Designing a nanobody against a CysB-like regulator

Our target was a CysB-like transcriptional regulator from Pseudomonadota, possibly a single domain of the full protein. The site was mostly helical, with hydrophobic side chains lying among charged and polar ones, and a phenylalanine presented by a loop.

Here was the target sequence: MKLQQLKYALEVYRHNLNVSEAAEALFTSQPGISKQIKLLEEEIGIQIFIRSGKRVVSVSQPGKVVLDIAERILRDVQNIKISAASLPDRTAVR

And here was the starting nanobody, 125 residues long: QVQLVESGGGSVQAGGSLRLSCAASGYTSSVYAYGWFRQAPGKEREGVAALDRIVDIAYYADSVKGRFTVSLDNAKNTVYLQMNSLKPEDTALYYCAAIDPIDGGYRSASTYDYWGQGTQVTVSA

In silico complex, binder last:
């Protein structure tokens, strides 16, 4: 599972399920973003997005839970970087 | 909170190279992503490149792919834009920008919270 895949799923959600708008916003292609989201869905064993043909039409119930957790994951990665920047020299022994 | 200062702009002939620098200071550990924008006279400001610090991926507008490279020196808190094979249409005022909160994409200027003053790049035929 890659942080990029979580970011891509969140951006599709934030762009009202419009994958083309999300791809433009992320400086990437629609095929590229769709591939990464499908790889994420395969790894976690659920569909985050419900599709009709090629179009994303809704978020699944488990998808809503995954998207909420994904946002927290990315925020916590950012918080790690914030906390590490405020730490003194880490030469101390446990 | 975050201050950004661009440098490295100038004049160059077509086919030449320039390297822009963006020195970041202040609360830089909170920065989610850095972006480079440019604005030519009479045109709207456009996104050129972005570097996401959390997912550690660089992105590029189609017009500059293969010619421009964005990078970050974490020790110096400095973002670079290496511009190769420059064309007259690359002539613009180039801005460095930063996103603090994890929110939105990289292409739209409205997503960015902090901005530098810009550095001029002029590419002559």
């Amino acid at each position: 599972m890659k942080l990029q895949q979580l970011k891509y799923a969140l951006e599709v959600y934030r762009h009202n399920l419009n994958v083309s708008e999300a791809a433009e916003a992320l400086f990437t292609s629609q095929p590229g973003i769709s591939k990464q989201i499908k790889l994420l869905e395969e790894e976690i064993g659920i569909q985050i997005f419900i599709r009709s043909g090629k179009r994303v039409v809704s978020v699944s119930q488990p998808g809503k839970v995954v998207l909420d957790i994904a946002e927290r994951i990315l925020r916590d990665v950012q918080n790690i970087k914030i906390s590490a920047a405020s730490l003194p020299d880490r030469t101390a022994v446990r | 909170q975050v201050q950004l200062v661009e440098s490295g702009g100038g004049s160059v002939q077509a086919g030449g190279s320039l390297r822009l620098s963006c020195a970041a200071s202040g609360y830089t550990s909170s920065v989610y992503a850095y972006g480079w924008f440019r604005q030519a006279p009479g045109k709207e400001r456009e996104g050129v490149a972005a570097l996401d610090r959390i997912v550690d991926i660089a992105y590029y507008a189609d017009s500059v792919k293969g010619r421009f490279t964005v990078s970050l020196d974490n020790a110096k808190n400095t973002v670079y834009l290496q511009m190769n094979s420059l064309k007259p249409e690359d002539t613009a005022l180039y801005y460095c920008a930063a996103i603090d909160p994890i929110d939105g994409g990289y292409r739209s200027a409205s997503t960015y919270d902090y901005w530098g003053q810009g550095t001029q790049v002029t590419v002559s035929a």

All structures and binding outcomes here were computed, and none was measured. Residues are numbered sequentially along each chain, without an antibody scheme.

In the starting model, the nanobody's CDR1 lay against target Gln78 and Ile82. CDR2 covered target residues including Leu3, Gln4, Phe27 and Val77, while CDR3 stretched from target Leu74, past Lys7, to the segment from Glu24 to Phe27. Each round altered the best design so far, which I'll call the working design, and was judged against it.

The first round combined V55F and Y59S, and the calculation strongly disfavored it. In CDR2, Val55 had rested on target Leu3 and Gln4, and Tyr59 on target Phe27. Afterward, the nanobody could not be placed reliably. Crowding at one position or the loss of an aromatic partner at the other could have been responsible, and neither substitution was kept.

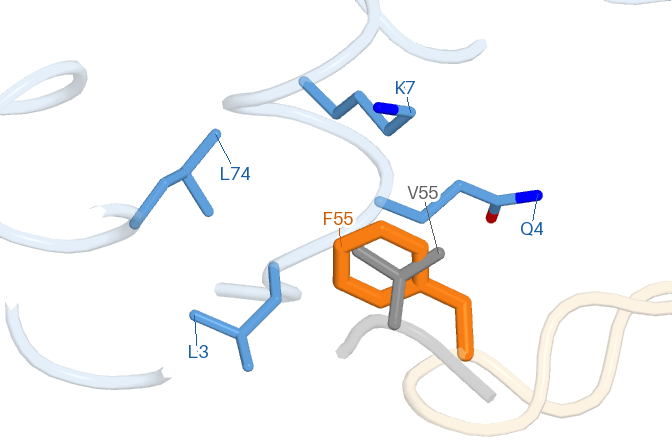
V55F, with the old side chain in gray, the new one in orange, and target Leu3, Gln4, Lys7 and Leu74 in blue. Throughout, dashed lines are the polar contacts of just the one model drawn; the text goes by what most predictions agree on, which may be fewer bonds.

Next came S29G with D100T, which made no real difference in silico. Binder position 29 only grazed the helix around target Ile82, as serine or as glycine. In CDR3, Thr100 kept the hydrogen bond that Asp100 had made to target Gln78, plausibly because it came from the binder's backbone. Binder Ile54 added a contact with target Leu74, but the working design stayed as it was.

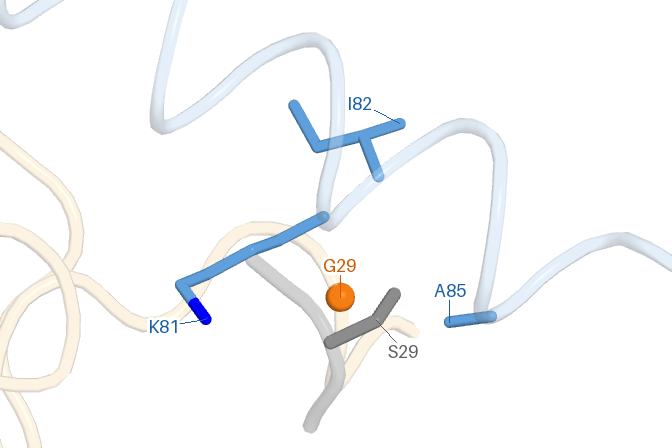
S29G beside target Lys81, Ile82 and Ala85.

Round three tried I57R alone, and it was expected to enhance affinity greatly. This CDR2 residue leaned on target Gln4 both before and after, while nearby binder Val55 gained contact with target Lys7. Arginine can pack with its long stem and leave its charged tip in water, which may have suited this polar spot, though the contacts hardly explained so large a gain. Arg57 was carried forward.

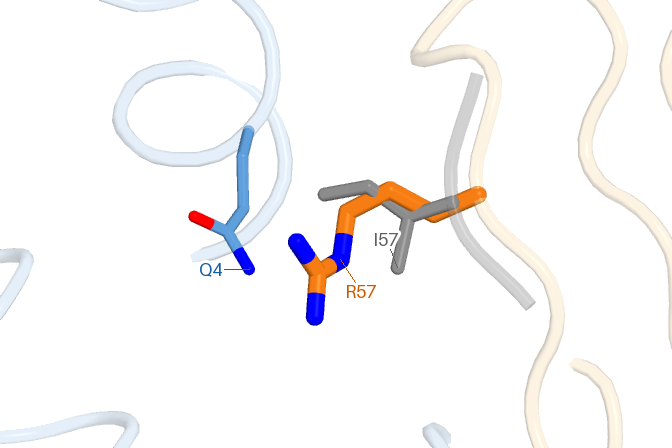
I57R beside target Gln4.

Y106W followed, and it underperformed badly in silico. In CDR3, Tyr106 had nestled against target Leu26 and Phe27 while making a backbone-to-backbone hydrogen bond with target Ala25. With tryptophan, no dependable binding arrangement emerged. The larger ring perhaps could not fit while the two backbones stayed paired, and the tyrosine remained.

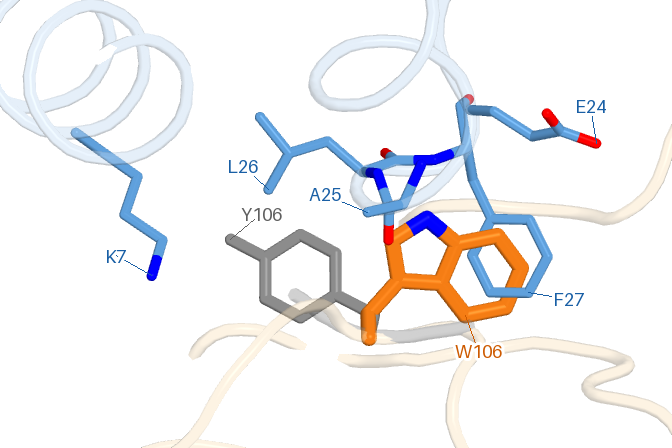
Y106W, overlaid on the earlier design's pose, with target Lys7 and Glu24 through Phe27.

The fifth round paired I102W with R107F and was computed to be highly unfavorable. Both positions lay in CDR3. Ile102 had touched target Leu74, and Arg107 had lain across target Glu24, Ala25 and Phe27, hydrogen bonding to the backbone of the first two. The variant's placement was uncertain. Either bulky ring might have disturbed the loop, and both were dropped.

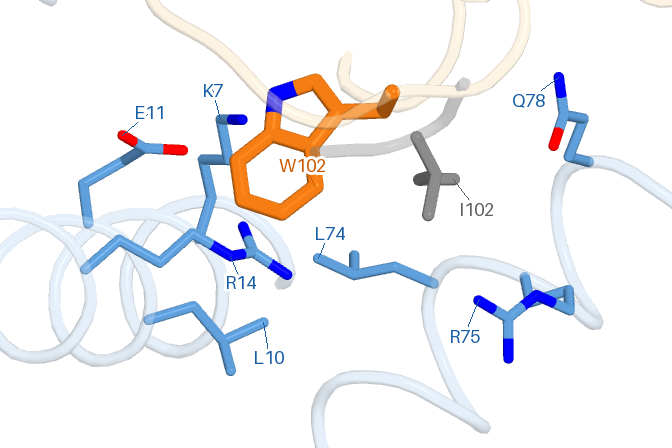
I102W, overlaid on the earlier design's pose, among target residues including Lys7, Arg14 and Leu74.

Then came Y32L and G105D, a pair expected to reduce affinity sharply. Tyr32 in CDR1 had hydrogen bonded to target Lys7, and Gly105 in CDR3 had skimmed target Glu11, Ala25 and Leu26. No convincing complex was found afterward. An aspartate near target Glu11 could have been repelled, but the missing tyrosine hydroxyl was another candidate. The working design was unchanged.

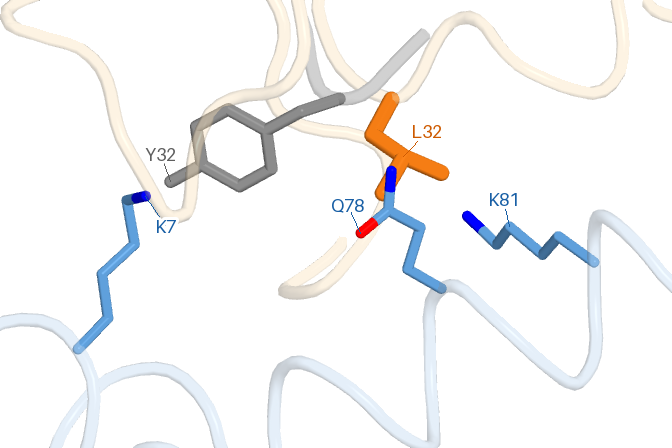
Y32L with target Lys7, Gln78 and Lys81.

Round seven brought Y32G, I102E and Y106N, which the calculation heavily disfavored. Together they replaced the side chains that had met target Lys7, Leu74, and Leu26 and Phe27, respectively. Without a trustworthy model of the new complex, I could not assign the damage to any one of them, although removing two aromatic rings plausibly cost much of the fit. The set was discarded.

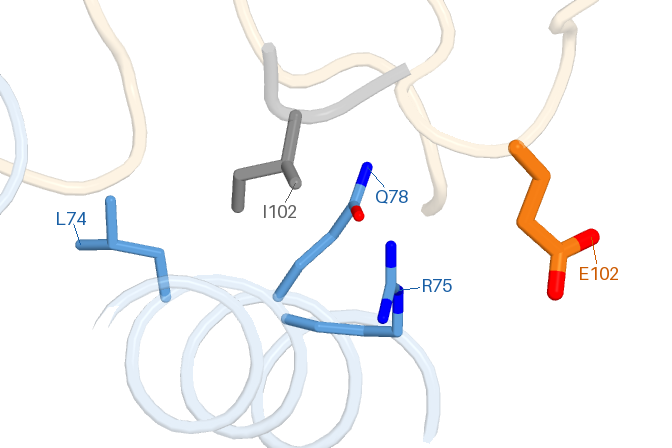
I102E, overlaid on the earlier design's pose, with target Leu74, Arg75 and Gln78.

Round eight brought I102E and D103E, which the calculation favored. Where binder Ile102 had simply rested on target Leu74, Glu102 kept that contact, formed salt bridges with target Lys7 and Arg14, and bonded through its backbone to target Gln78. Binder Asp103 had bridged to Arg14, whereas Glu103 only brushed it. Elsewhere, binder Tyr32 settled against Gln78 and binder Asp100 lost its bond there.

In effect, the interacting negative charge moved one position along CDR3, where reaching both basic residues may have outweighed the nearness of target Glu11 and Glu71. Both substitutions were kept. The result also suggested that the previous round's trouble involved the lost tyrosines.

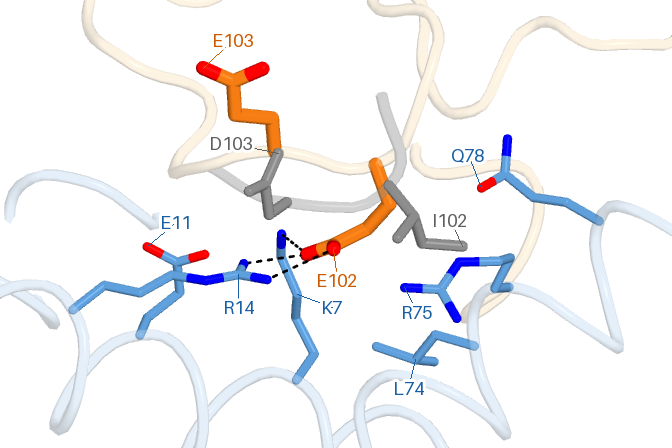
I102E and D103E with target Lys7, Glu11, Arg14, Leu74, Arg75 and Gln78.

R53K, in CDR2, was computed to be about neutral. Binder Arg53 had held its positive charge near target Lys81, and Lys53 made only glancing contact there, while binder Glu102 slipped off target Leu74. Exchanging one positive side chain for another presumably changed little, and Arg53 stayed.

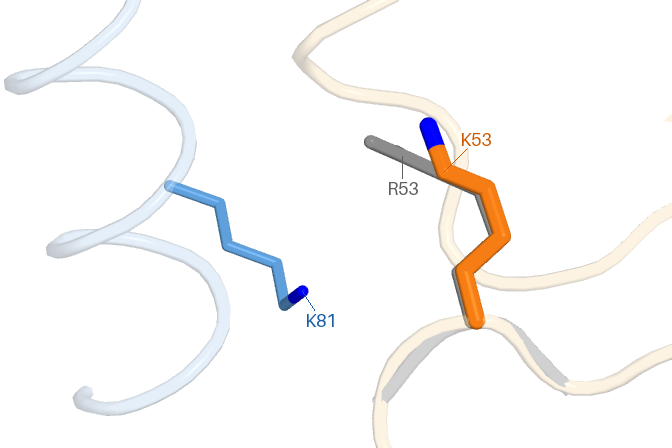
R53K beside target Lys81.

In round ten, Y32H, E102T and G104Y together underperformed by a wide margin in silico. Binder His32 scarcely reached target Gln78, where the tyrosine had packed. Binder Thr102 gave up the salt bridges to target Lys7 and Arg14. Tyr104 lay against those two residues but lacked the glycine's backbone bond to target Glu11. The added packing apparently could not repay the combined losses, and none of the three was retained.

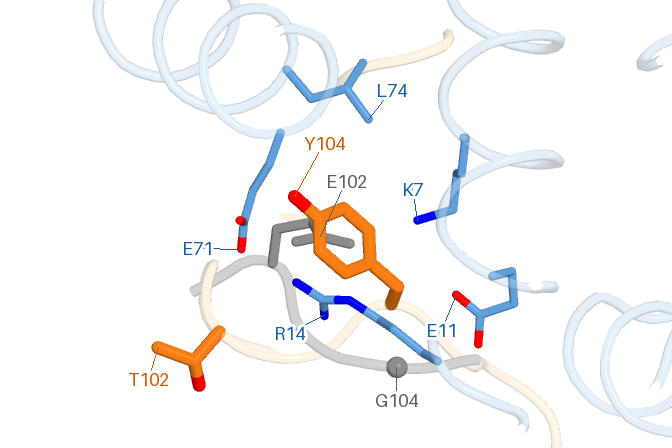
E102T and G104Y, with the old binder overlaid on the new pose, near target Lys7, Glu11, Arg14, Glu71 and Leu74.

The next set was I54L, G104R and G105S, and it was computed to be very unfavorable. Binder Ile54 had sat against target Val77, Gln78 and Lys81, while the glycine pair in CDR3 had offered backbone hydrogen bonds to target Lys7 and Glu11. The variant had no reliable position on the target and was set aside. Glycine allows tight turns and close approach, which side chains might have spoiled, although the reshaped residue 54 could also have contributed.

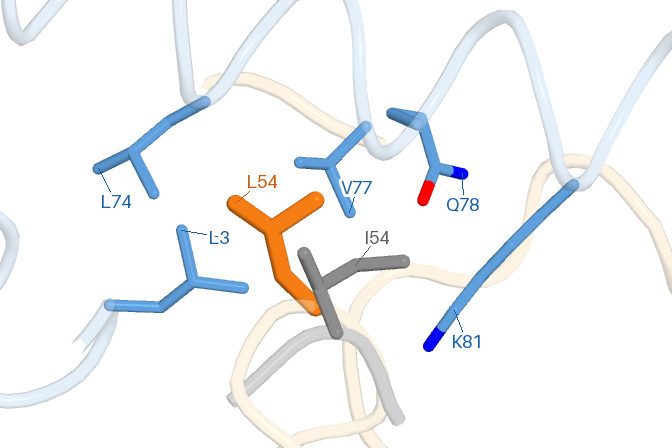
I54L with target Leu3, Leu74, Val77, Gln78 and Lys81.

With Y34F, D100R and P101N, round twelve outperformed the working design in silico. Binder position 34, in CDR1, had no lasting target contact either way, and position 101 only skirted target Gln78. Binder Arg100 regained a backbone bond to Gln78 as Glu102 lost its own and packed against target Lys7, while binder Gly104 lost its bond to target Glu11. These trades did not clearly explain the gain, though replacing a proline and reversing a charge may have let CDR3 settle differently. All three went forward.

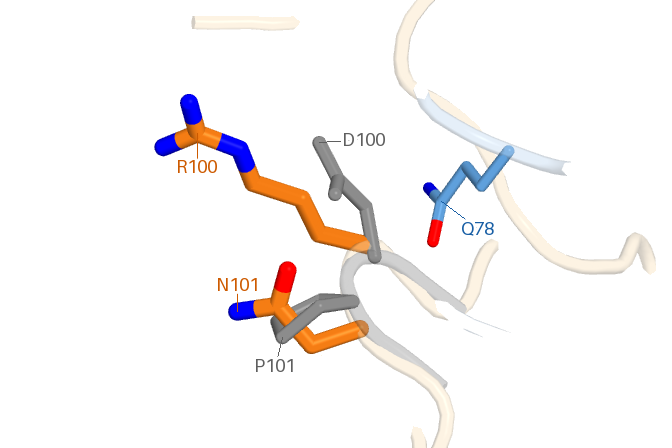
P101N and D100R beside target Gln78.

S29L, Y32H and A50G were then tried together and were expected to reduce affinity. Binder Leu29 met target Ala85 more fully than serine had, but His32 drew back from target Gln78, and Gly50 lost alanine's contact with target Phe27. Binder Arg57 gained hydrogen bonds to target Tyr8 and the backbone of Leu26 and Phe27, while binder Tyr59 lost its hold on Tyr8. The lost packing seemed to outweigh the additions, so the working design stood.

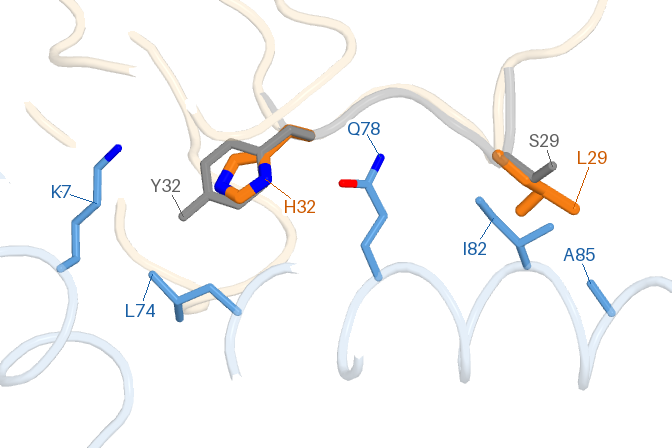
S29L and Y32H with target Lys7, Leu74, Gln78, Ile82 and Ala85.

The single substitution R107I was disfavored by the calculation. Isoleucine preserved the packing on target Glu24, Ala25 and Phe27, and the backbone pairing with Ala25. It could not, however, supply arginine's side-chain hydrogen bond to the Glu24 backbone, and binder Tyr59 also lost its bond to target Tyr8. That suggested a real role for the polar tip of Arg107, which was retained.

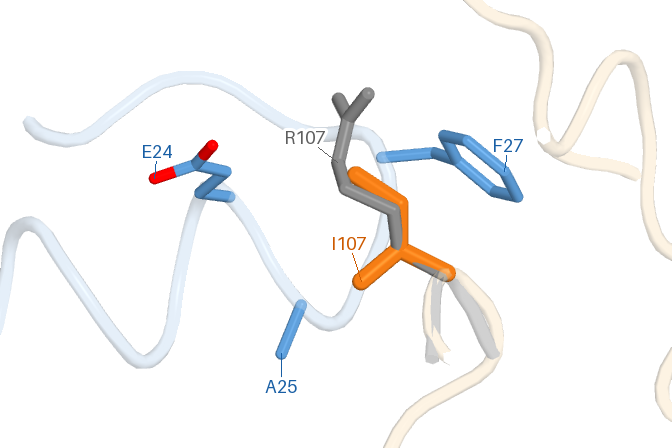
R107I with target Glu24, Ala25 and Phe27.

I54V left the expected affinity essentially unchanged. The shorter CDR2 side chain still met target Val77 and Gln78 but no longer reached Lys81, implying that this outer contact mattered little. The working design kept its isoleucine.

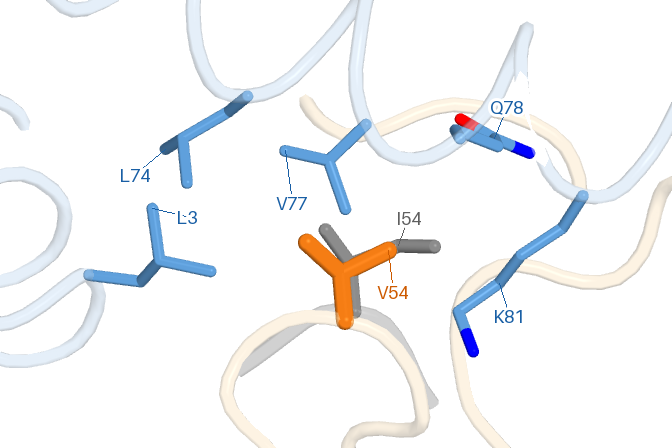
I54V with target Leu3, Leu74, Val77, Gln78 and Lys81.

Y27R, in CDR1, came out about level with the working design in silico. Binder Tyr27 had only grazed target Ile82, and arginine found no steady partner. The position probably lay too far out to matter, and the substitution was not adopted.

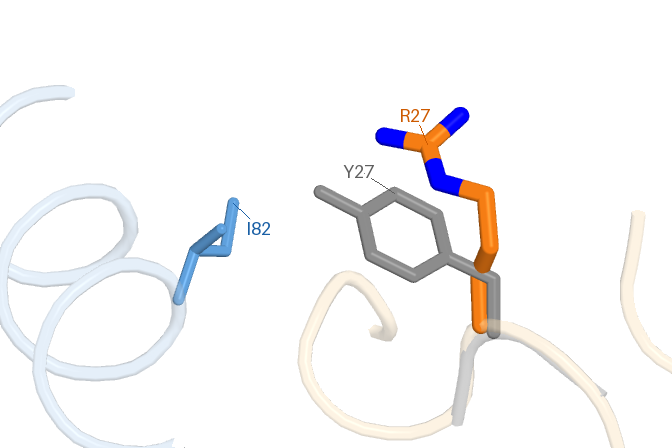
Y27R beside target Ile82.

The best design overall was therefore the one from round twelve, carrying Y34F, I57R, D100R, P101N, I102E and D103E. It far outperformed the starting nanobody in silico, and its interface was predicted with confidence.

Its sequence was: QVQLVESGGGSVQAGGSLRLSCAASGYTSSVYAFGWFRQAPGKEREGVAALDRIVDRAYYADSVKGRFTVSLDNAKNTVYLQMNSLKPEDTALYYCAAIRNEEGGYRSASTYDYWGQGTQVTVSA

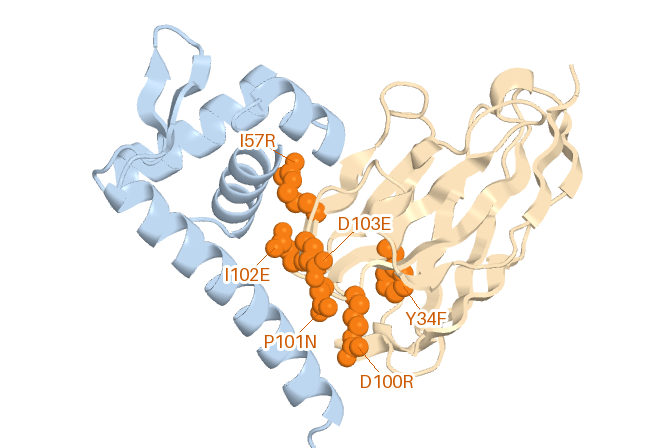
The whole final complex, with the target in pale blue, the binder in pale orange, and side chains that differ from the start as orange spheres.

So what did this target want? The predictions favored arginine at binder position 57, against target Gln4, the only gain traced to a single substitution. They favored glutamate at binder 102, bridging target Lys7 and Arg14, when it arrived with Glu103, and they favored binder Phe34, Arg100 and Asn101 as a group. Around target Phe27, the preferred design kept binder Ala50, Tyr59 and Tyr106 for packing, and Arg107 for both packing and hydrogen bonding. Along the helices, it kept Tyr32, compact branched side chains at 54 and 55, and glycines at 104 and 105 for close backbone contact.

The predictions argued against tryptophan at binder 106 and a purely hydrophobic residue at 107. Less certainly, since those changes came in groups, they argued against filling in the CDR3 glycines or stripping away the interface tyrosines. Changes at the binder's rim, at positions 27, 29 and 53, offered little computed benefit.